User: The target is a putative DNA-binding response regulator from Burkholderia, possibly just one domain of it: MDAREPTPPLRVFLVDHAAPVRDRLTSLLETIVGVAVVGEAEDVPAALAGILETGADVAVIELRLTGGSGLELISALTRAAPRVVKIVLTNLSGAAFRAACSEAGADFFFDKTADVDAACRTVRTLASAHRPSAAE

The starting design is an 85-residue minibinder: SEEDEEEEKKIKKMIKKFLKKFKKMGKPPSLSDVKKFVKKFGGFSVGALKRAAKVLFKAVEKDPDADDLFLVYMALKEFVDEREQ

Predicted complex (target, then binder):
């Protein structure tokens, strides 16, 4: 029996306008050892505030949001919280959207219709490598 | 203002023509295409650009399959934000 010494989880924040999508992603991500979904939001202001308040390590971001675009959030996070890993998970997977997100500072980009498993594997890898604040 | 409203109408017309051009070509605009297009708006007031961005986003909300329109919105919003500083 391994000791049950809790390593602080990788904190994931979900940004998507669709509640069923957020519920499904929460269910998937919380099966991953060392991952906790710490909050969610539908729009850019709430997402930015929530990510900062929860101390999220990773944000999973849809581009079509309530009242604005996830690109605005990516740009804001790159400036305000550059250490937050920015994972785009979107139905808008064309080359122009990929380019725009990369330019704004997205770390990963996944097609929601084809790549949810890949997005989850990326989160698993980040959780395995997660070392909260040890070097600071 | 009434001047911003007039300029907004011109901006909307330009966007419509831009997107119609790419629709006829049968391919979506690239990010470079959209950025070059939006730079043409440098002569319009910030107020007119903000109005156009709001109207454009409302149109995107009504048509969830309007990917090219959303791309133009994203570029316009960035252009406006840079000018507002």
């Amino acid at each position: 029996m391994d000791a049950r010494e809790p390593t602080p989880p990788l904190r994931v924040f979900l940004v998507d306008h669709a509640a069923p999508v957020r519920d499904r992603l929460t269910s998937l991500l919380e099966t991953i050892v060392g991952v906790a979904v710490v909050g969610e939001a539908e729009d850019v202001p709430a997402a930015l505030a929530g990510i900062l308040e929860t101390g999220a390590d990773v944000a999973v971001i849809e581009l079509r949001l309530t009242g604005g675009s996830g690109l605005e959030l990516i740009s804001a996070l790159t400036r305000a919280a550059p250490r937050v890993v920015k994972i785009v998970l979107t139905n808008l997977s064309g080359a122009a959207f990929r380019a725009a997100c990369s330019e704004a500072g997205a770390d990963f980009f996944f097609d929601k219709t084809a790549d949810v498993d890949a997005a989850c594997r990326t989160v698993r890898t980040l959780a395995s490598a997660h070392r909260p604040s040890a070097a600071e | 203002s009434e001047e911003d409203e007039e300029e907004e109408k011109k901006i909307k017309k330009m966007i419509k023509k831009f997107l119609k051009k790419f629709k006829k070509m049968g391919k979506p605009p690239s990010l470079s295409d959209v950025k070059k297009f939006v730079k043409k708006f440098g002569g319009f007031s910030v107020g007119a650009l903000k109005r156009a961005a709001k109207v454009l986003f409302k149109a995107v909300e009504k048509d969830p399959d309007a990917d090219d329109l959303f791309l133009v919105y994203m570029a316009l919003k960035e252009f406006v934000d840079e000018r507002e500083q």

Where do they meet?

Reply: The site spans the target's loop around Arg64 and Gly67, nearby Leu71, Glu72 and Leu92, and a helical stretch from Ala96 to Glu103. The binder's fourth helix supplies most contacts, joined by its Leu31, Lys35, Phe57 and Pro64. All structures and effects on binding here are computed, not measured.

User: The first step is Asp67Trp. Is binding lower or higher afterward?

Reply: Far lower, by prediction. The binder's Asp67 forms a salt bridge with target Arg64 and lies against Leu92 and Phe97. With tryptophan, no reliable bound structure emerges. Losing the charge while adding a bulky ring probably disrupts this spot.

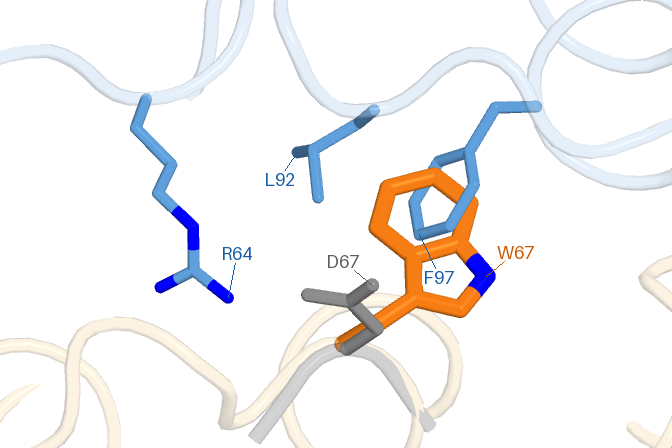
Asp67Trp laid onto the earlier design's pose, with the old side chain gray, the new one orange, and target Arg64, Leu92 and Phe97 blue. Here and below, any dashes link polar atoms that lie close in one sampled model; some don't hold up in repeat predictions, and the text doesn't count them.

User: Do Lys35Gln and Met74Phe together bring stronger binding than the incumbent, the best design so far?

Reply: No, predicted binding weakens sharply. Lys35 pairs with target Glu103, and Met74 nestles against target Leu71 and Phe97. Glutamine lacks the charge and phenylalanine is stiffer than methionine, but the variant's placement is uncertain and either could be responsible.

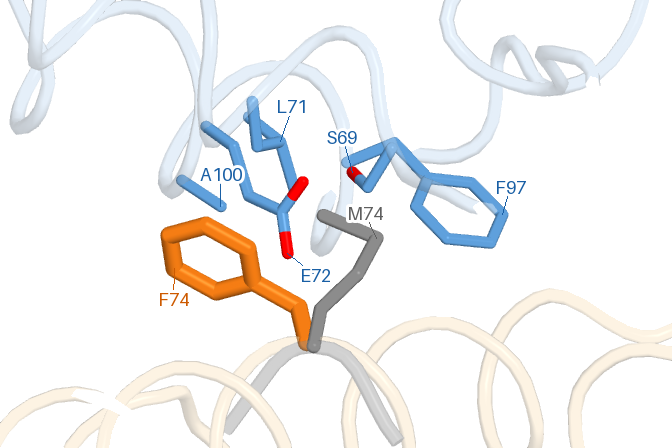
Met74Phe with target Ser69, Leu71, Glu72, Phe97 and Ala100.

User: What happens to binding with Leu31Ile and Met74Leu?

Reply: It is predicted to drop steeply. Leu31 covers target Ala96, Ala99 and Ala100, while Met74 reaches target Leu71 and Phe97. Both substitutions stay hydrophobic, yet the complex cannot be modelled convincingly, suggesting that shape matters at one or both positions.

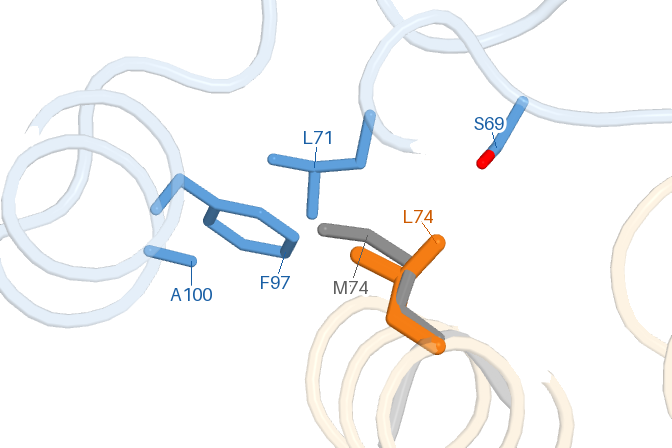
Met74Leu with target Ser69, Leu71, Phe97 and Ala100.

User: Does the variant with Leu71Phe and Glu78Met lose or gain affinity?

Reply: It gains predicted affinity and becomes the incumbent. The binder's Phe71 keeps the leucine's contacts with target Ala96 and Phe97 and adds Ala100. Glu78 has no lasting contact, whereas Met78 meets target Leu71 and Ser75. Although binder Leu31 loses target Ala96, broader nonpolar coverage plausibly explains the gain. Neither substitution can take sole credit.

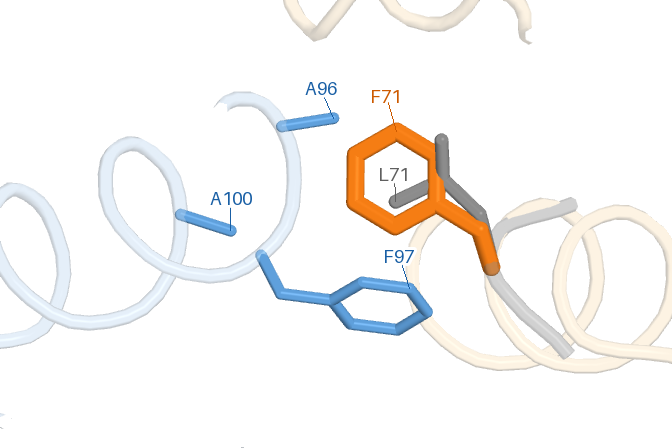
Leu71Phe with target Ala96, Phe97 and Ala100.

User: I need a binder at least as good as this incumbent. Does Lys27Arg clear that bar?

Reply: Yes, it roughly matches it in the prediction. Neither side chain in this binder loop engages the target consistently, and the charge is preserved. The incumbent keeps Lys27.

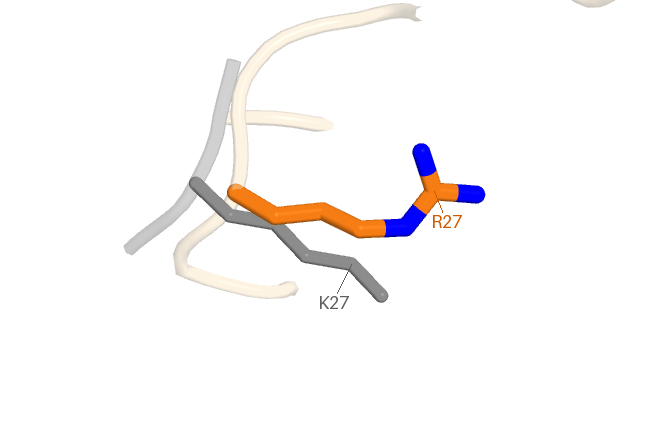
Lys27Arg, with no target residue close enough to draw.

User: Is binding lower or higher after Ser45Thr?

Reply: Neither; the computed result is essentially the same. This loop position makes no stable target contact with or without the extra methyl group. Ser45 stays.

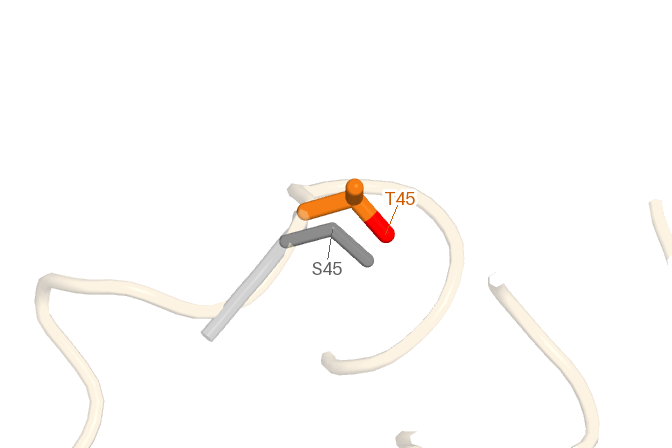
Ser45Thr, with no target residue near enough to show.

User: Do Met14Arg and Phe57Tyr strengthen binding over the incumbent?

Reply: No, predicted binding weakens. Phe57 rests on target Gly67 and Gly68. Tyrosine keeps Gly67 and hydrogen-bonds to the backbone of target Leu65 and Gly67, while binder Met74 picks up target Ser69. Position 14, in the binder's first helix, has no persistent target contact either way. These contacts don't explain the loss.

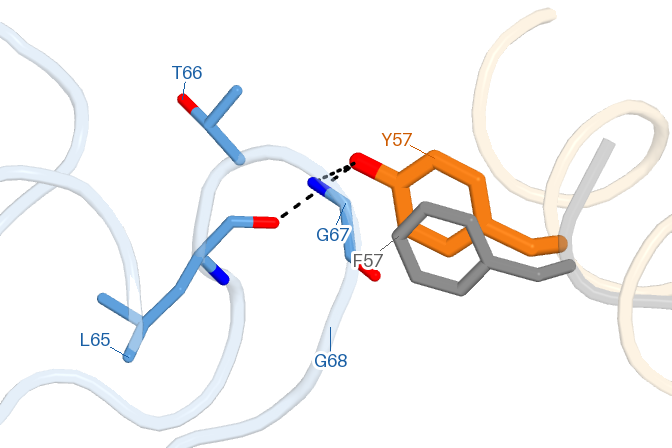
Phe57Tyr with target Leu65, Thr66, Gly67 and Gly68.

User: What happens to binding with Leu31Gln and Phe57His?

Reply: It is expected to fall a long way. Gln31 retains target Ala99 and Ala100 and adds a hydrogen bond to Glu103. His57 keeps target Gly67 but loses Gly68. Binder Met74 gains target Ser69, while binder Tyr73 loses its hydrogen bond to target Glu72. Polar side chains may suit these surfaces poorly, though the two effects can't be separated.

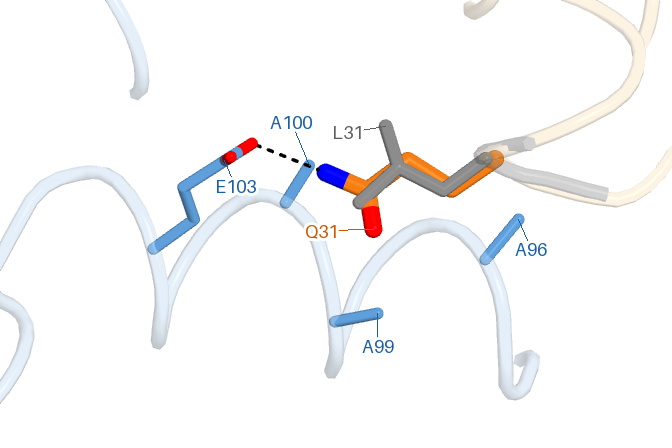
Leu31Gln with target Ala96, Ala99, Ala100 and Glu103.

User: Does Phe70Ala lose or gain affinity?

Reply: It loses a great deal of predicted affinity. The binder's Phe70 sits among target Leu63, Arg64, Ser69, Leu92 and Phe97. Alanine leaves no dependable binding arrangement, probably because a methyl group cannot fill the ring's space.

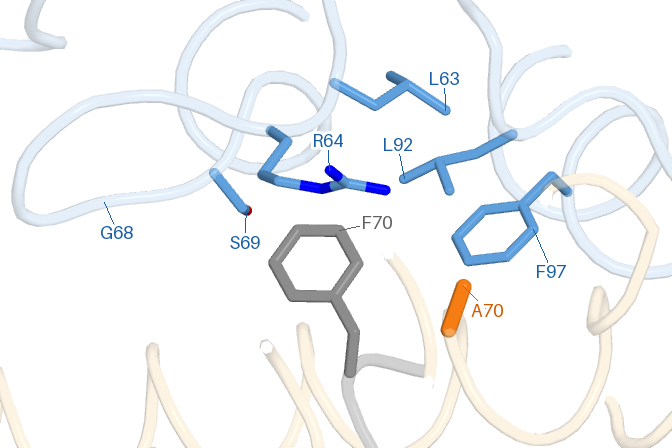
Phe70Ala with target Leu63, Arg64, Gly68, Ser69, Leu92 and Phe97.

User: Is Phe70Asp at least as good as the incumbent?

Reply: No, it is predicted to fall far short, again without a trustworthy bound structure. Aspartate could in principle pair with target Arg64, but it puts a charge beside target Leu63, Leu92 and Phe97. Both substitutions suggest that this pocket needs nonpolar bulk.

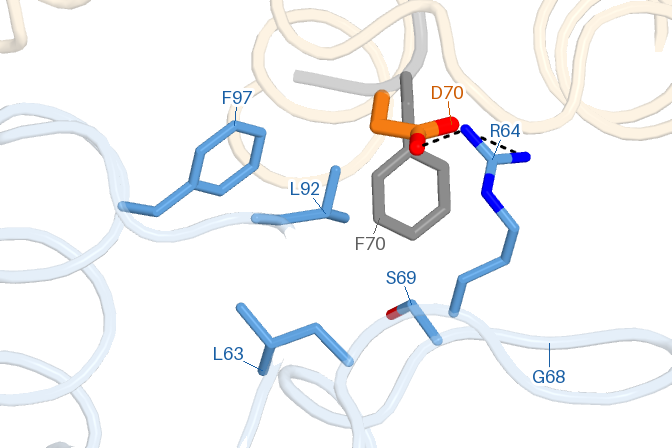
Phe70Asp with target Leu63, Arg64, Gly68, Ser69, Leu92 and Phe97.

User: Is binding lower or higher after Phe57Ser?

Reply: Lower, as modelled. Where the ring covers target Gly67 and Gly68, serine only grazes Gly67. Binder Tyr73 shifts its hydrogen bond from target Glu72 to the Gly67 backbone, Met74 gains target Ser69, and Met78 loses target Ser75. Glycines leave flat backbone exposed, which a broad ring probably covers better.

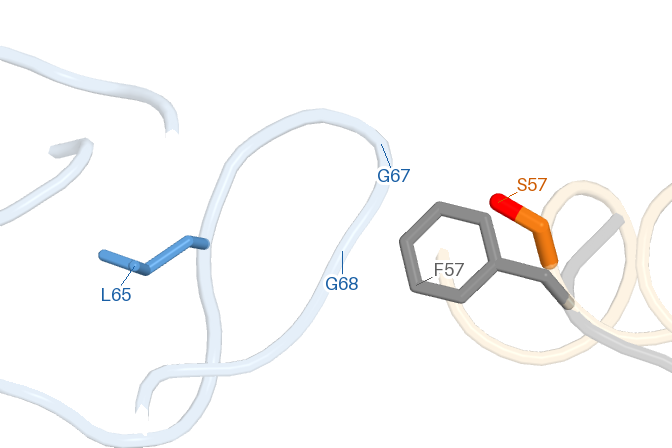
Phe57Ser with target Leu65, Gly67 and Gly68.

User: Does Leu31Phe bring stronger binding than the incumbent?

Reply: No, computed binding weakens. Phenylalanine keeps leucine's contacts with target Ala99 and Ala100 and also presses against Glu103. The ring may be too bulky here, or may intrude on the acid that pairs with binder Lys35.

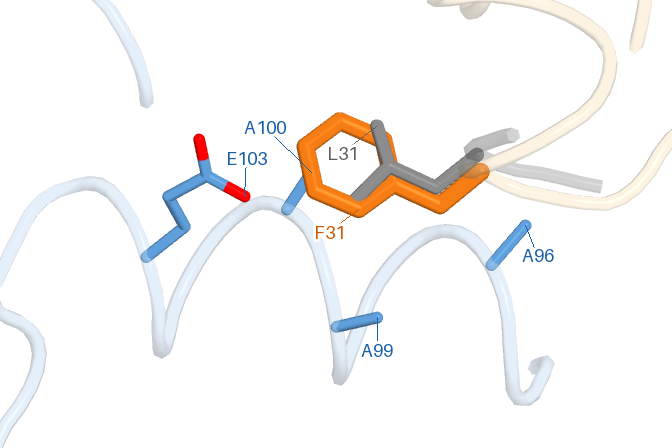
Leu31Phe with target Ala96, Ala99, Ala100 and Glu103.

User: What happens to binding with Asp81Leu?

Reply: It is predicted to rise, making this the incumbent. The binder's Asp81 sits close to target Glu72, negative beside negative, whereas leucine just brushes that residue. Relief of repulsion is the likely reason, even though binder Lys77 loses a salt bridge it has by now formed with Glu72.

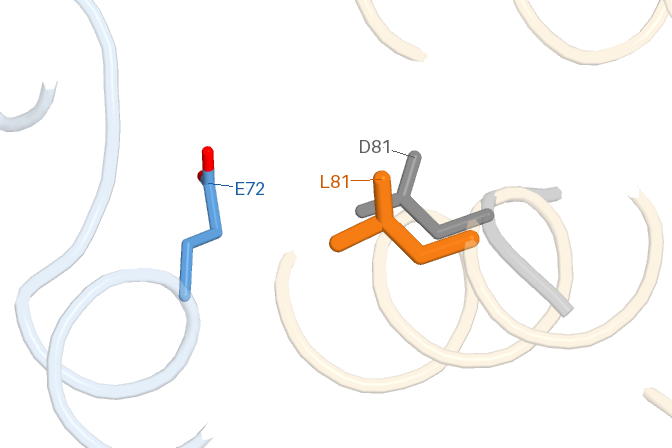
Asp81Leu with target Glu72.

User: Do Leu31Ile and Met74Glu together lose or gain affinity?

Reply: They lose heavily in the prediction, and no credible complex results. Isoleucine changes the branching over target Ala99 and Ala100, and glutamate brings charge to methionine's place against target Leu71 and Phe97. Burying an acid is usually costly, but Leu31Ile also appears in the earlier steep drop, so the cause is unresolved.

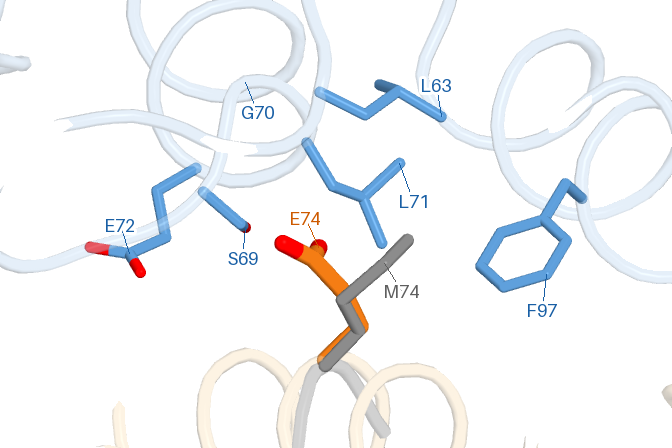
Met74Glu laid onto the earlier design's pose, with target Leu63, Ser69, Gly70, Leu71, Glu72 and Phe97.

User: Does the variant with Leu31Ser and Lys35His at least equal the incumbent?

Reply: No, it is expected to fall far below it, and its position on the target is unclear. Serine offers little to cover target Ala99 and Ala100, and histidine, shorter and mostly neutral, is a poor stand-in for lysine opposite target Glu103. Either or both could matter.

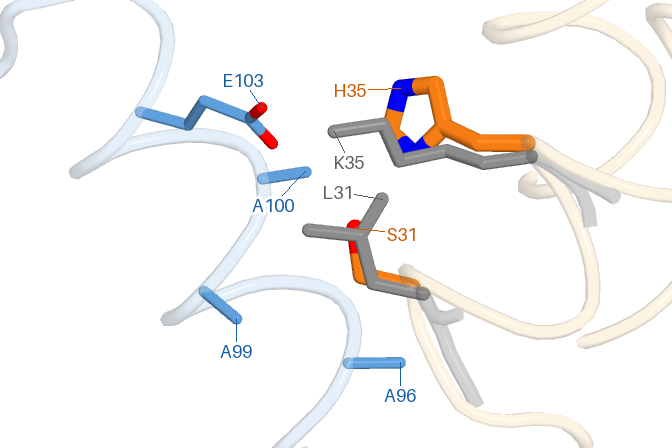
Leu31Ser and Lys35His with target Ala96, Ala99, Ala100 and Glu103.

User: Is binding lower or higher after Phe57Tyr alone?

Reply: Neither; predicted binding is about the same, so Phe57 stays. Tyrosine again gives up target Gly68, keeps Gly67 and hydrogen-bonds to the Leu65 and Gly67 backbone. Binder Met74 gains target Ser69, and Lys77 regains its salt bridge to target Glu72 as Tyr73 loses its hydrogen bond there. This points to Met14Arg as the earlier pair's liability, although the incumbent has since changed.

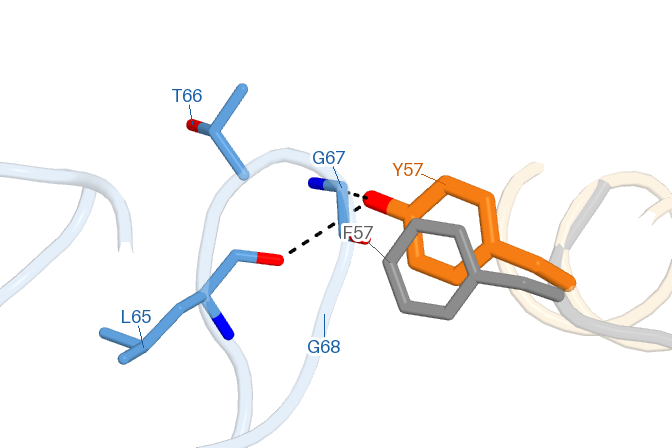
Phe57Tyr with target Leu65, Thr66, Gly67 and Gly68.

User: Does Ala75Met bring stronger binding than the incumbent?

Reply: Yes, stronger binding is predicted, and it is carried forward. Ala75 has no regular target contact, while methionine lightly touches target Leu71 and Ala100. Binder Met74 gains target Ser69, and target Glu72 trades Tyr73's hydrogen bond for Lys77's salt bridge. Those shifts also accompany Phe57Tyr without a gain, so the added nonpolar reach is the likelier cause, light as the contact is.

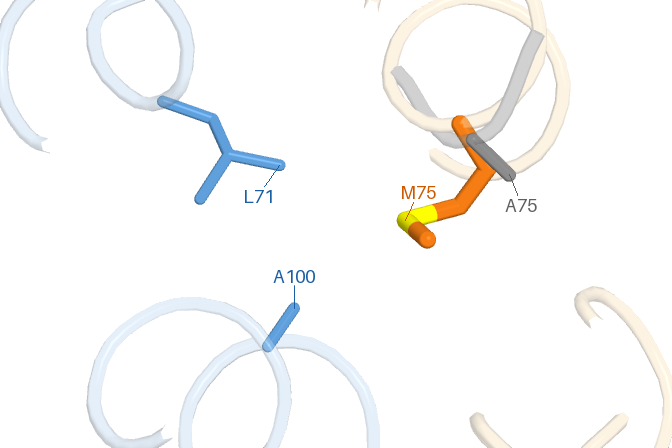
Ala75Met with target Leu71 and Ala100.

User: Which design is best overall?

Reply: The one carrying Leu71Phe, Ala75Met, Glu78Met and Asp81Leu, all in the fourth helix. Its interface is confidently modelled, and its predicted binding is far better than the start's. Its sequence is: SEEDEEEEKKIKKMIKKFLKKFKKMGKPPSLSDVKKFVKKFGGFSVGALKRAAKVLFKAVEKDPDADDLFFVYMMLKMFVLEREQ

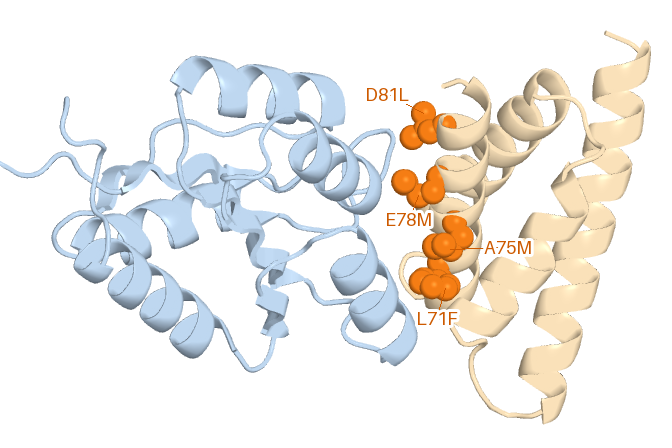
The whole final complex, with the target pale blue, the binder pale orange, and side chains that differ from the start as orange spheres.

User: What does this target want from a binder?

Reply: The predictions favor a broad hydrophobic face on the binder's fourth helix. Phe70 anchors it among target Leu63, Leu92 and Phe97, with Phe71, Met74, Met75 and Met78 extending it across target Leu71, Ala96 and Ala100. At the edges, they favor an aromatic ring at binder position 57 over the target's glycines, and leucine at 31 over its alanines.

Charges should complement the target: binder Asp67 faces Arg64, Lys35 faces Glu103, and Lys77 faces Glu72, with a neutral residue at 81. The support for Lys35 and Met74 is less direct, since each changes only alongside another substitution.

The predictions argue against tryptophan at binder position 67, small or acidic residues at 70, serine at 57, phenylalanine at 31, and an acid at 81 beside the target's Glu72.